Side-chain changes in an antibody Fv directed at a bacterial aminoacrylate peracid reductase

The site on this aminoacrylate peracid reductase poses a problem of mixed chemistry. Its loops and adjoining helical surface place acidic, basic and nonpolar side chains close together, and a binder must replace the water around the polar groups while fitting the shape between them. All structures and outcomes here are computed predictions, and no binding has been measured in an assay.

Target sequence: MTIQRHEPTPILSNAVEHGNTVYLAGIVADDPSADVKGQTQQILARIDALLARCGSDKSRILSAQIWLTDIGNRAAMNEVWSAWVDPKNLPVRACVESKLADPRLLVEIMVTAAK

Starting Fv: VH: EVQLVESGGGLIQPGGSLRLSCVVSGFPIKLNLLSWIRQAPGKGLEWVSVINVNSNIKYADSVKGRFTISRDSSQNTLYLQMNSLRAEDTAVYYCARRGWTRFAWGQGTLVTVSS VL: DIQMTQSPSPLSASVGDRVTITCQASQDIYYYLNWYQQKPGKAPKLLIHDSDILEAGVPSRFSGSGSGTDFTFTISSLQPEDIATYYCQQNLDTRLTFGGGTKVEIK

The predicted pose of the binder on its target:
């Protein structure tokens, strides 16, 4: 099976296709001056775009890992997530507290999807 | 592909008003951090104003109270309303955005304030 | 505001020389530093973001390094088409600030 890599950087690919599976990088907001809801909105829009590039969509997401810098932000993040996610095709999900690589970032999301 | 196209520059007398426009294509304007940056002839780059994803706005002290940044999501356009123009406002005005691939700049529009 | 102090300004060098420009921030900006090239009559062109990451299509002779308050931009072998003014810009605060610029000329 062929591996296809999309949107490479010097140290990672933003999306990788292998077989029937799509792996996205951990996605963070491009404008990190936004609040947690605004950062989540940016992240989910980018996930939509990357999945579409790989012939997938949010209804085909299998798993999601969510990191928050402050677990107290979970309700606000979940408000945006719940409005966005396909309610008939919910992925498995973990949501935990962790520092992120950039102190302005409040949330990071990494998904794996089927094609 | 991201494009930014400024317009609305021209020759205006001191005390006059102009509105600059910047049409952004390739991304939705609401999910972008958007800036106006200017450059007086023969001088360096000076930040003028910014609007973030949450519509939080900041201005450089030199323009505060005279300039207003705004955006129209339906037209994918950023504006800079410039009032009470002074000779020192003479510059090429650029719009810039932060999106998927960092900052992108327009080609600029010249504003000349002179009698 | 975060002040950016850029040196030298200006700079003269010969074709093939290694050119080094430095930029110092008035406070810790981590890696949030961009480098731009601007040719006369043109908009600034982003060359390097986040201190050391080259934009797509930028020749490998350009590089950046540094973190915290001290940053360096390098052209490993100056070419005639590299004549331009170079600016650093902090990207930590949404109130953007730029270095004063370094005009690079061929002597």
């Amino acid at each position: 099976m062929t591996i296809q890599r999309h949107e490479p950087t010097p140290i990672l690919s933003n999306a990788v296709e292998h077989g029937n599976t799509v792996y996205l990088a951990g996605i963070v907001a491009d404008d990190p001056s936004a609040d947690v809801k605004g950062q989540t909105q940016q992240i989910l829009a980018r996930i939509d775009a990357l999945l579409a590039r790989c012939g997938s969509d949010k209804s085909r997401i299998l798993s999601a890992q969510i990191w928050l810098t402050d677990i107290g932000n979970r309700a606000a993040m979940n408000e945006v997530w719940s409005a966005w996610v396909d309610p008939k095709n919910l992925p498995v999900r973990a949501c935990v507290e962790s520092k992120l690589a950039d102190p302005r970032l409040l949330v990071e999301i990494m998904v794996t999807a089927a094609k | 592909e991201v494009q930014l196209v400024e317009s609305g520059g021209g020759l205006i007398q001191p005390g006059g008003s102009l509105r600059l426009s910047c049409v952004v294509s390739g991304f939705p304007i609401k999910l972008n951090l958007l800036s106006w940056i200017r450059q007086a002839p023969g001088k360096g780059l000076e930040w003028v104003s910014v609007i973030n994803v949450n519509s939080n706005i900041k201005y450089a002290d030199s323009v505060k109270g005279r300039f207003t940044i705004s955006r129209d999501s339906s037209q994918n356009t950023l504006y800079l309303q410039m009032n009470s123009l002074r000779a020192e406002d003479t510059a090429v005005y650029y719009c810039a955005r932060r999106g998927w691939t960092r900052f992108a700049w327009g080609q600029g529009t010249l504003v000349t304030v002179s009698s | 505001d975060i002040q950016m102090t850029q040196s030298p300004s200006p700079l003269s060098a010969s074709v093939g020389d290694r050119v080094t420009i430095t930029c110092q921030a008035s406070q810790d900006i981590y890696y949030y530093l961009n480098w731009y090239q601007q040719k006369p009559g043109k908009a600034p062109k982003l060359l390097i973001h986040d201190s050391d990451i080259l934009e797509a299509g930028v020749p490998s002779r350009f590089s950046g390094s540094g973190s915290g308050t001290d940053f360096t931009f390098t052209i490993s072998s100056l070419q005639p088409e590299d004549i331009a003014t170079y600016y650093c810009q902090q990207n930590l605060d949404t109130r953007l600030t730029f270095g004063g610029g370094t005009k690079v000329e061929i002597k």

Numbering runs sequentially along each chain, without an antibody numbering scheme. Each mutant is made from, and compared with, the best design so far.

The first mutant makes four heavy-chain changes: L to Q at position 31, V to N at 53, R to H at 98 and W to N at 100. Heavy-chain V53 rests against target D31, A34, G38 and Q42, and the backbone of heavy-chain W100 hydrogen-bonds to target D30. The mutant is far inferior by the score and has no reliable placement on the target. Exchanging three nonpolar residues for amides may cost packing.

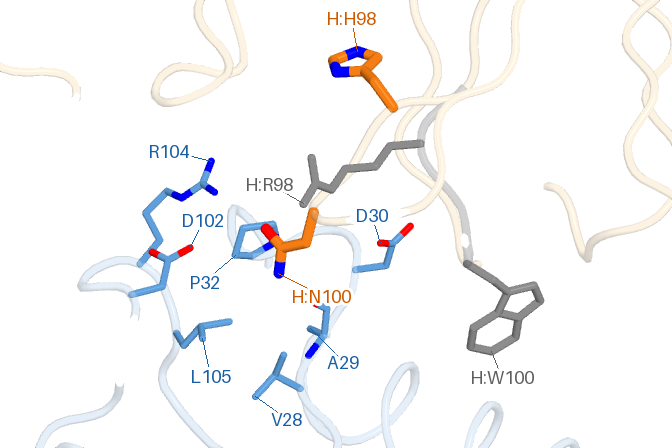
Heavy-chain W100N and R98H overlaid near target D30, D102 and R104, with old side chains gray, new ones orange and target residues blue. Only one of the repeated predictions is pictured each time, with dashes for its possible hydrogen bonds; the discussion ignores those that don't recur across predictions.

Another heavy-chain set changes L to K at position 31, L to Y at 33, V to Q at 53 and R to A at 98. Both heavy-chain L33 and V53 lie against target D31. By the score this mutant is far inferior, and its position is uncertain. Larger polar groups may fit poorly there, though no change is tested separately.

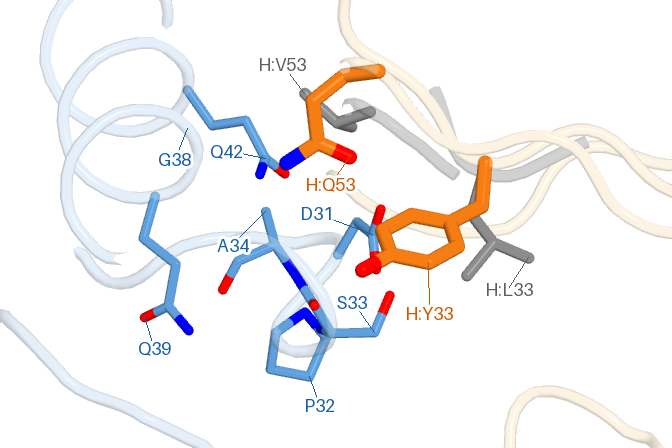
Heavy-chain V53Q and L33Y overlaid near target D31, A34 and Q42.

Heavy-chain G to D at position 99 joins light-chain Y to R at 30, L to M at 92 and T to D at 94. The glycine grazes target D30, the leucine target R104 and the threonine target S33. The result is far inferior, with no dependable pose. Repulsion between the new heavy-chain aspartate and target D30 is one possible cause.

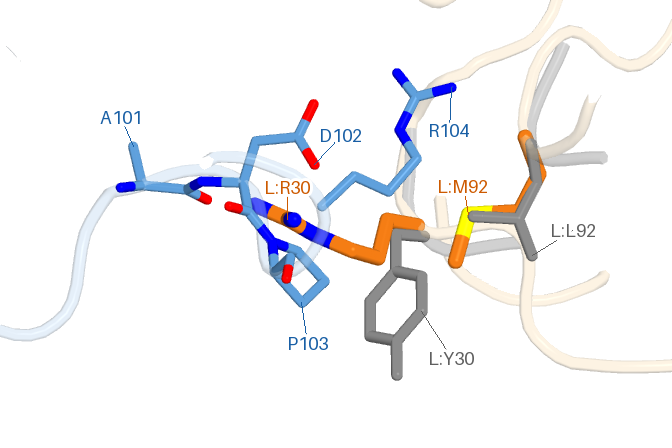
Light-chain Y30R and L92M overlaid near target P103 and R104.

A single heavy-chain change, L to N at position 33 in CDR-H1, replaces a leucine that sits against target D31. It proves far inferior by the score, and the complex is no longer placed with confidence. Although asparagine can hydrogen-bond to aspartate, this position appears to need leucine's nonpolar shape.

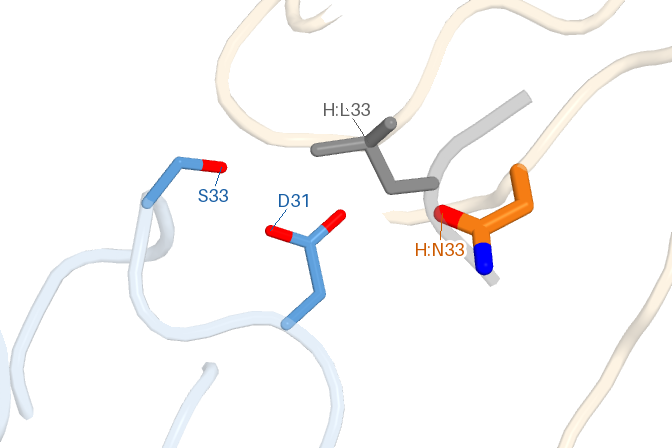
Heavy-chain L33N beside target D31 and S33.

In CDR-H3, heavy-chain W changes to R at position 100, where the only steady contact is a backbone hydrogen bond to target D30. This mutant is far superior by the score and becomes the best design so far. The arginine forms a salt bridge with target D102, lies against target P32 and L105, and adds a hydrogen bond to the target D30 backbone. The backbones of heavy-chain T101 and R102 also bond to target D30, and heavy-chain R98 is no longer close to the like-charged target R104. Arginine probably suits this spot because its long stem covers nonpolar surface while its tip reaches an acid, outweighing its own proximity to target R104.

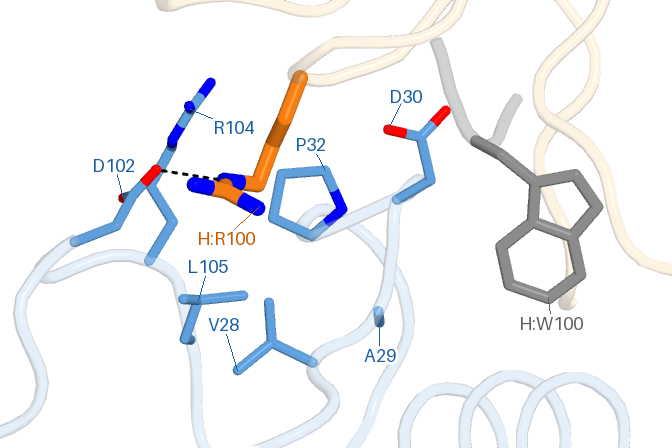
Heavy-chain W100R overlaid near target D30, P32, D102, R104 and L105.

The next mutant combines heavy-chain N to M at position 32 and T to M at 101 with light-chain Y to F at 32 and L to F at 92. The asparagine has no steady contact, the threonine hydrogen-bonds to target D30, the tyrosine hydrogen-bonds to target D102, and the leucine brushes target R104. The mutant is superior by the score, and all four changes carry forward. Two side-chain hydrogen bonds disappear, but light-chain F32 still covers target D102, P103 and R104, while light-chain F92 lies against target R104 and bonds to it through its backbone. Heavy-chain R97 gains a salt bridge with target D30. Closer packing may outweigh the lost bonds, although the credit cannot be divided.

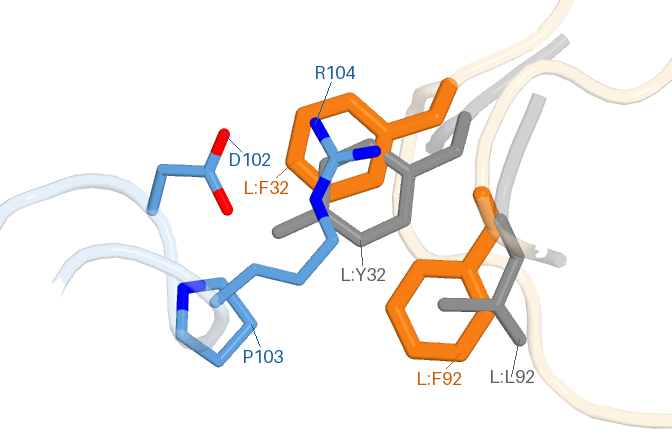
Light-chain Y32F and L92F beside target D102, P103 and R104.

Heavy-chain L to T at position 31 and N to R at 52 accompany light-chain Y to I at 30 and F to Y at 32. The leucine contacts target Q41 and Q42, the asparagine hydrogen-bonds to target S33, and both rings touch target P103. This combination is far inferior by the score and yields no trustworthy pose. Arginine may be too long to reproduce the asparagine's bonds, whereas the restored tyrosine is accommodated in earlier designs.

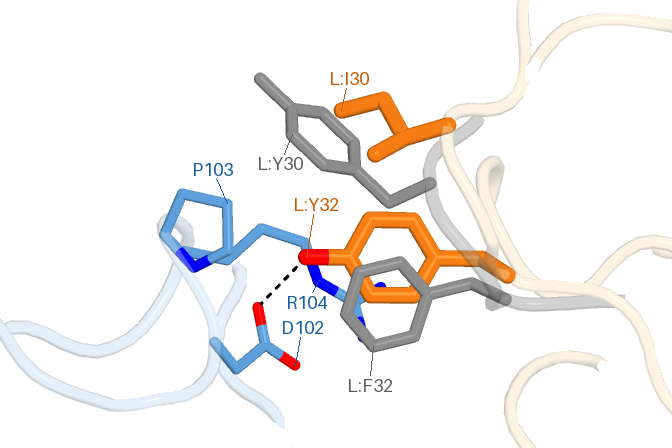
Light-chain F32Y and Y30I beside target D102, P103 and R104.

Heavy-chain N to R at position 52 recurs, now with heavy-chain R to N at 97 and G to L at 99, and light-chain Y to G at 30. The original residues include partners of target S33, D30 and P103. Again the mutant is far inferior, and its placement is unresolved. The shared arginine is a suspect, but losing the salt bridge to target D30 could also be responsible.

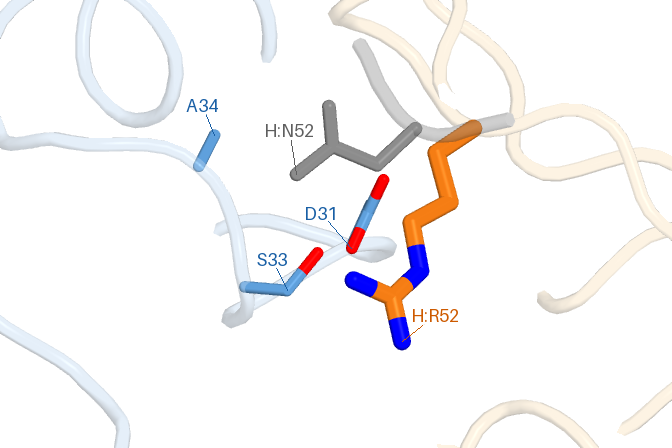
Heavy-chain N52R beside target D31, S33 and A34.

Heavy-chain R to Y at position 100 comes with light-chain N to Y at 91, F to L at 92 and T to L at 94. The arginine pairs with target D102, and the backbones at light-chain 91 and 92 bond to target R104. The score ranks this mutant as far inferior. Heavy-chain Y100 touches target V28 and D102 without a salt bridge, heavy-chain M101 and R102 lose their bonds to target D30, and light-chain L92 only skims target R104. As with tryptophan, a ring at heavy-chain 100 seems a poor substitute for arginine.

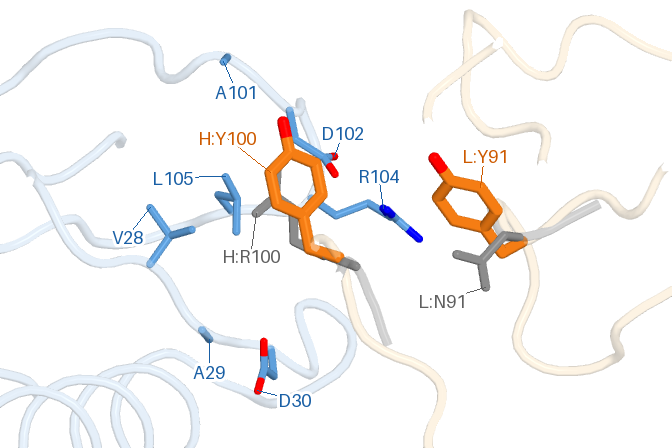
Heavy-chain R100Y and light-chain N91Y near target V28, D30, D102 and R104.

A further mutant changes heavy-chain L to N at position 31, R to S at 100 and R to Q at 102, plus light-chain F to L at 92. Both arginines engage target D30, while the leucine contacts target Q41 and Q42 and the phenylalanine target R104. It is far inferior by the score. Heavy-chain S100 hardly reaches target D30, heavy-chain Q102 has no steady partner, and heavy-chain M101 loses its backbone bond. The loop's weakened predicted hold on this acid is the likely reason.

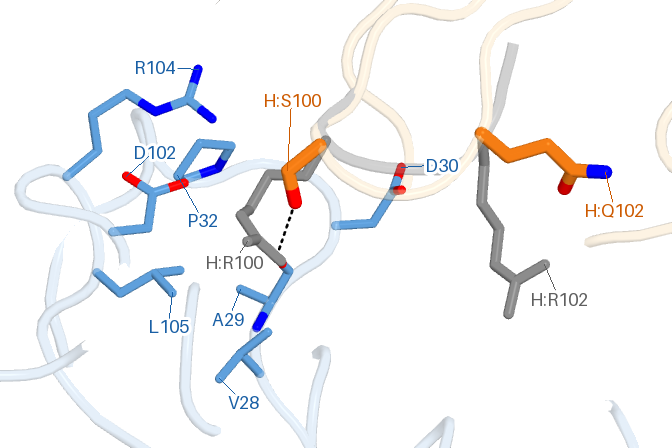
Heavy-chain R100S and R102Q near target D30, D102 and R104.

Light-chain D to S at position 93 alters a CDR-L3 residue with no lasting target contact. The mutant is about equivalent by the score and is not retained. Serine makes no contact either, so the charge here seems to matter little.

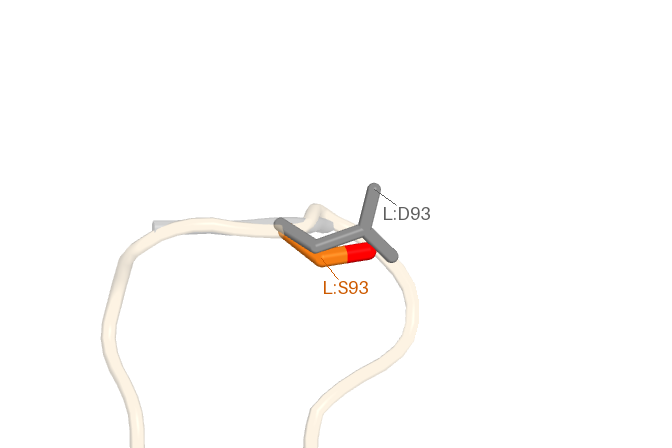
Light-chain D93S, with no target residue near enough to draw.

Heavy-chain S to G at position 55 is combined with light-chain Y to W at 31, S to H at 51 and T to V at 94. Neither serine has a steady contact, while the tyrosine grazes target A101 and D102 and the threonine target S33. By the score the mutant is superior, and it becomes the best design so far. Light-chain W31 lightly touches target A101 and P103, and the other positions gain no partners. The contacts do not explain the improvement.

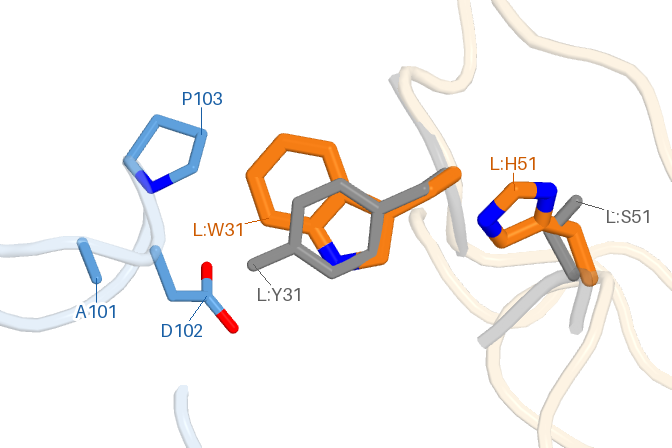
Light-chain Y31W and S51H near target A101, D102 and P103.

Heavy-chain L to F at position 33 and R to K at 100 are paired with light-chain Y to T at 30 and F to R at 32. The old residues contact target D31, D102 and P103, among others. This set is far inferior, leaving no credible pose. Lysine keeps the charge but lacks arginine's flat, multiply bonding tip, although the three other changes prevent a verdict on it.

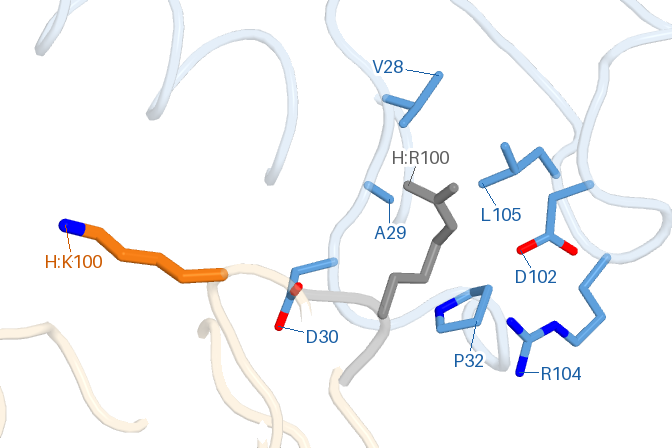
Heavy-chain R100K overlaid near target D30, D102 and L105.

Four heavy-chain changes follow: N to D at position 52, V to L at 53, R to T at 97 and R to G at 100. The original residues engage target S33, D31, D30 and D102, respectively. The mutant is far inferior by the score and cannot be positioned reliably. It removes both salt-bridging arginines and adds an acid beside an acidic loop, which plausibly spoils the charge match.

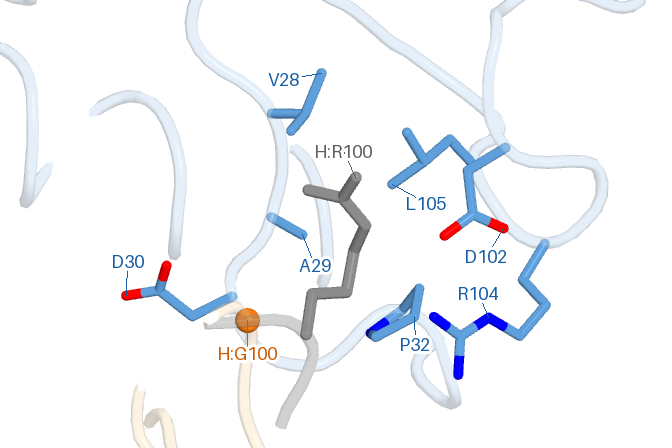
Heavy-chain R100G near target D30, P32 and D102.

Heavy-chain G to T at position 99, made alone, replaces a residue in slight contact with target D30. The outcome is inferior by the score. Threonine presses against target D30, but heavy-chain R100 and M101 each lose a backbone bond to that acid, and heavy-chain R98 again sits near target R104. Glycine probably leaves the room or flexibility that the loop needs, consistent with the earlier mutants carrying aspartate or leucine here.

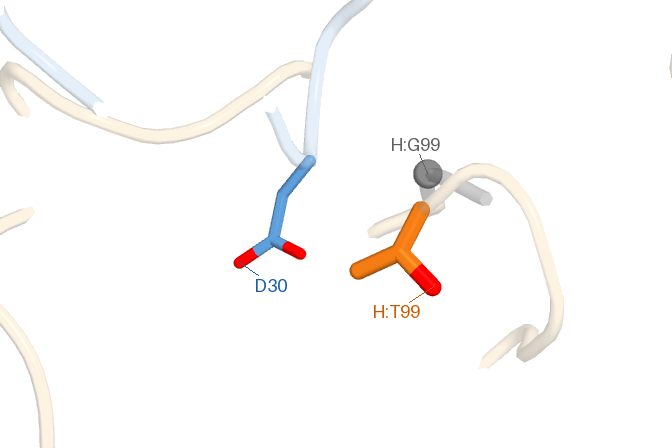
Heavy-chain G99T beside target D30.

Heavy-chain L to Q at position 31, R to K at 97 and R to N at 102 accompany light-chain V to N at 94. The leucine contacts target Q42, both arginines engage target D30, and the valine brushes target S33. This mutant is inferior by the score. Heavy-chain K97 preserves the salt bridge and light-chain N94 hydrogen-bonds to target S33, but heavy-chain Q31 and N102 lose the contacts of their predecessors. Those losses apparently outweigh the new bond.

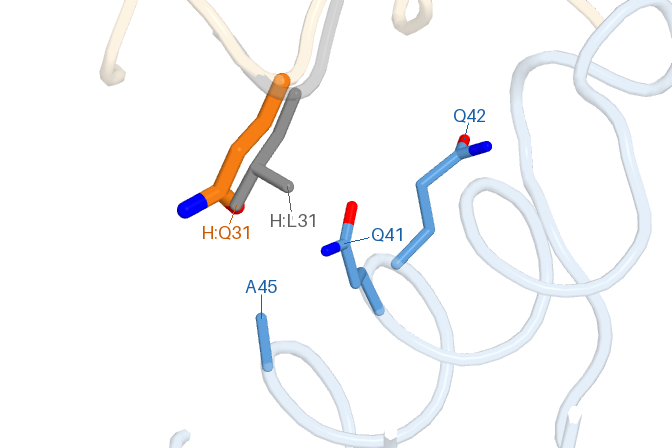
Heavy-chain L31Q near target Q41, Q42 and A45.

Another mutant carries heavy-chain L to F at position 33, V to E at 53 and R to L at 102, with light-chain F to Y at 92. The leucine and valine touch target D31, the arginine target D30 and the phenylalanine target R104. It ranks as far inferior, with an indeterminate pose. Glutamate may repel target D31, and the ring at heavy-chain 33 may crowd it.

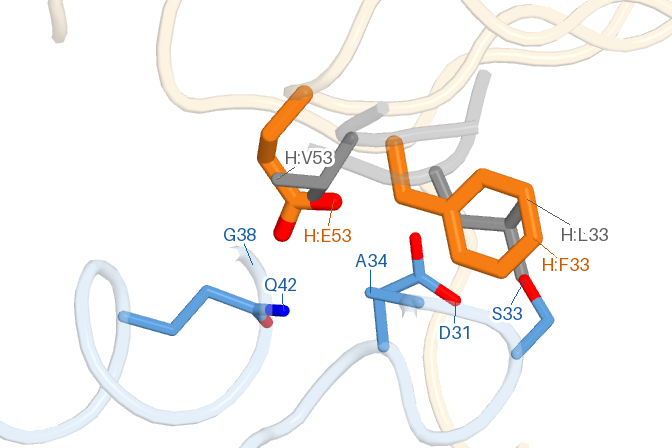
Heavy-chain V53E and L33F overlaid near target D31, A34 and Q42.

Heavy-chain L to F at position 31 and R to Y at 102 join light-chain Y to W at 30 and F to Y at 92. The old residues rest against target Q42, D30, P103 and R104, respectively. The score is essentially unchanged, and the mutant is not kept. All four contacts survive, heavy-chain F31 also reaches target Q41 and A45, and heavy-chain Y102 hydrogen-bonds to target R46 in place of a like-charge encounter. These positions seem to tolerate such rings, though the added contacts bring no net benefit.

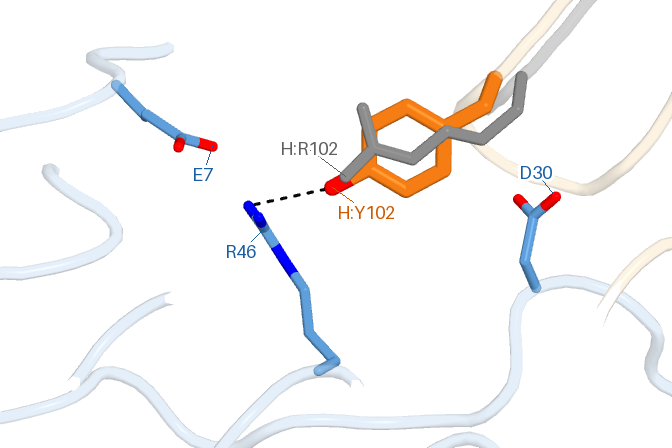
Heavy-chain R102Y near target E7, D30 and R46.

The best design overall is far superior to the start by the score, and its predicted interface is confident. It carries heavy-chain M32, G55, R100 and M101, and light-chain W31, F32, H51, F92 and V94.

Final Fv: VH: EVQLVESGGGLIQPGGSLRLSCVVSGFPIKLMLLSWIRQAPGKGLEWVSVINVNGNIKYADSVKGRFTISRDSSQNTLYLQMNSLRAEDTAVYYCARRGRMRFAWGQGTLVTVSS VL: DIQMTQSPSPLSASVGDRVTITCQASQDIYWFLNWYQQKPGKAPKLLIHDHDILEAGVPSRFSGSGSGTDFTFTISSLQPEDIATYYCQQNFDVRLTFGGGTKVEIK

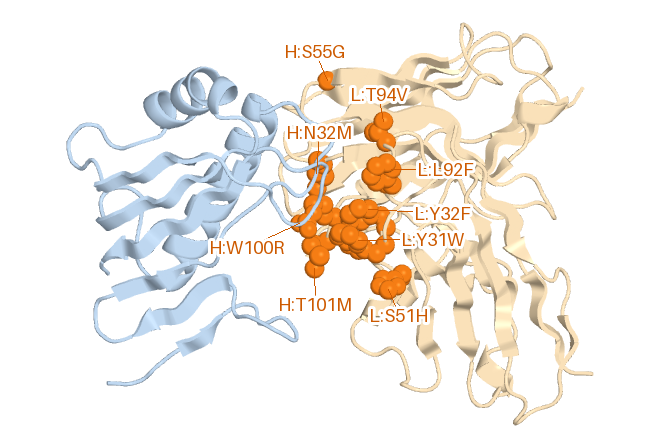
The whole final complex, with the target pale blue, the binder pale orange and side chains that differ from the start as orange spheres.

The predictions favor a CDR-H3 that engages both target D30 and D102. Arginine at heavy-chain 100 has the clearest support, reaching target D102 while the backbone from heavy-chain 100 to 102 bonds to target D30. That arrangement goes with glycine at heavy-chain 99, a positive residue at 97, and a large side chain such as arginine or tyrosine at 102.

Along the neighboring surface, the predictions favor leucine at heavy-chain 33 and valine at 53 against target D31, asparagines at heavy-chain 52 and 54 bonding to target S33 and D35, and a nonpolar residue at heavy-chain 31 against target Q42. Rings at light-chain 30, 32 and 92 cover target P103 and R104. Most of these preferences rest on combined changes or retained contacts and are less certain.

The changes to avoid are those that give up arginine at heavy-chain 100, enlarge heavy-chain 99 or replace leucine at heavy-chain 33, and probably those that put acids beside target D30 and D31. An added contact does not guarantee stronger predicted binding, especially when it costs the backbone bonds around target D30.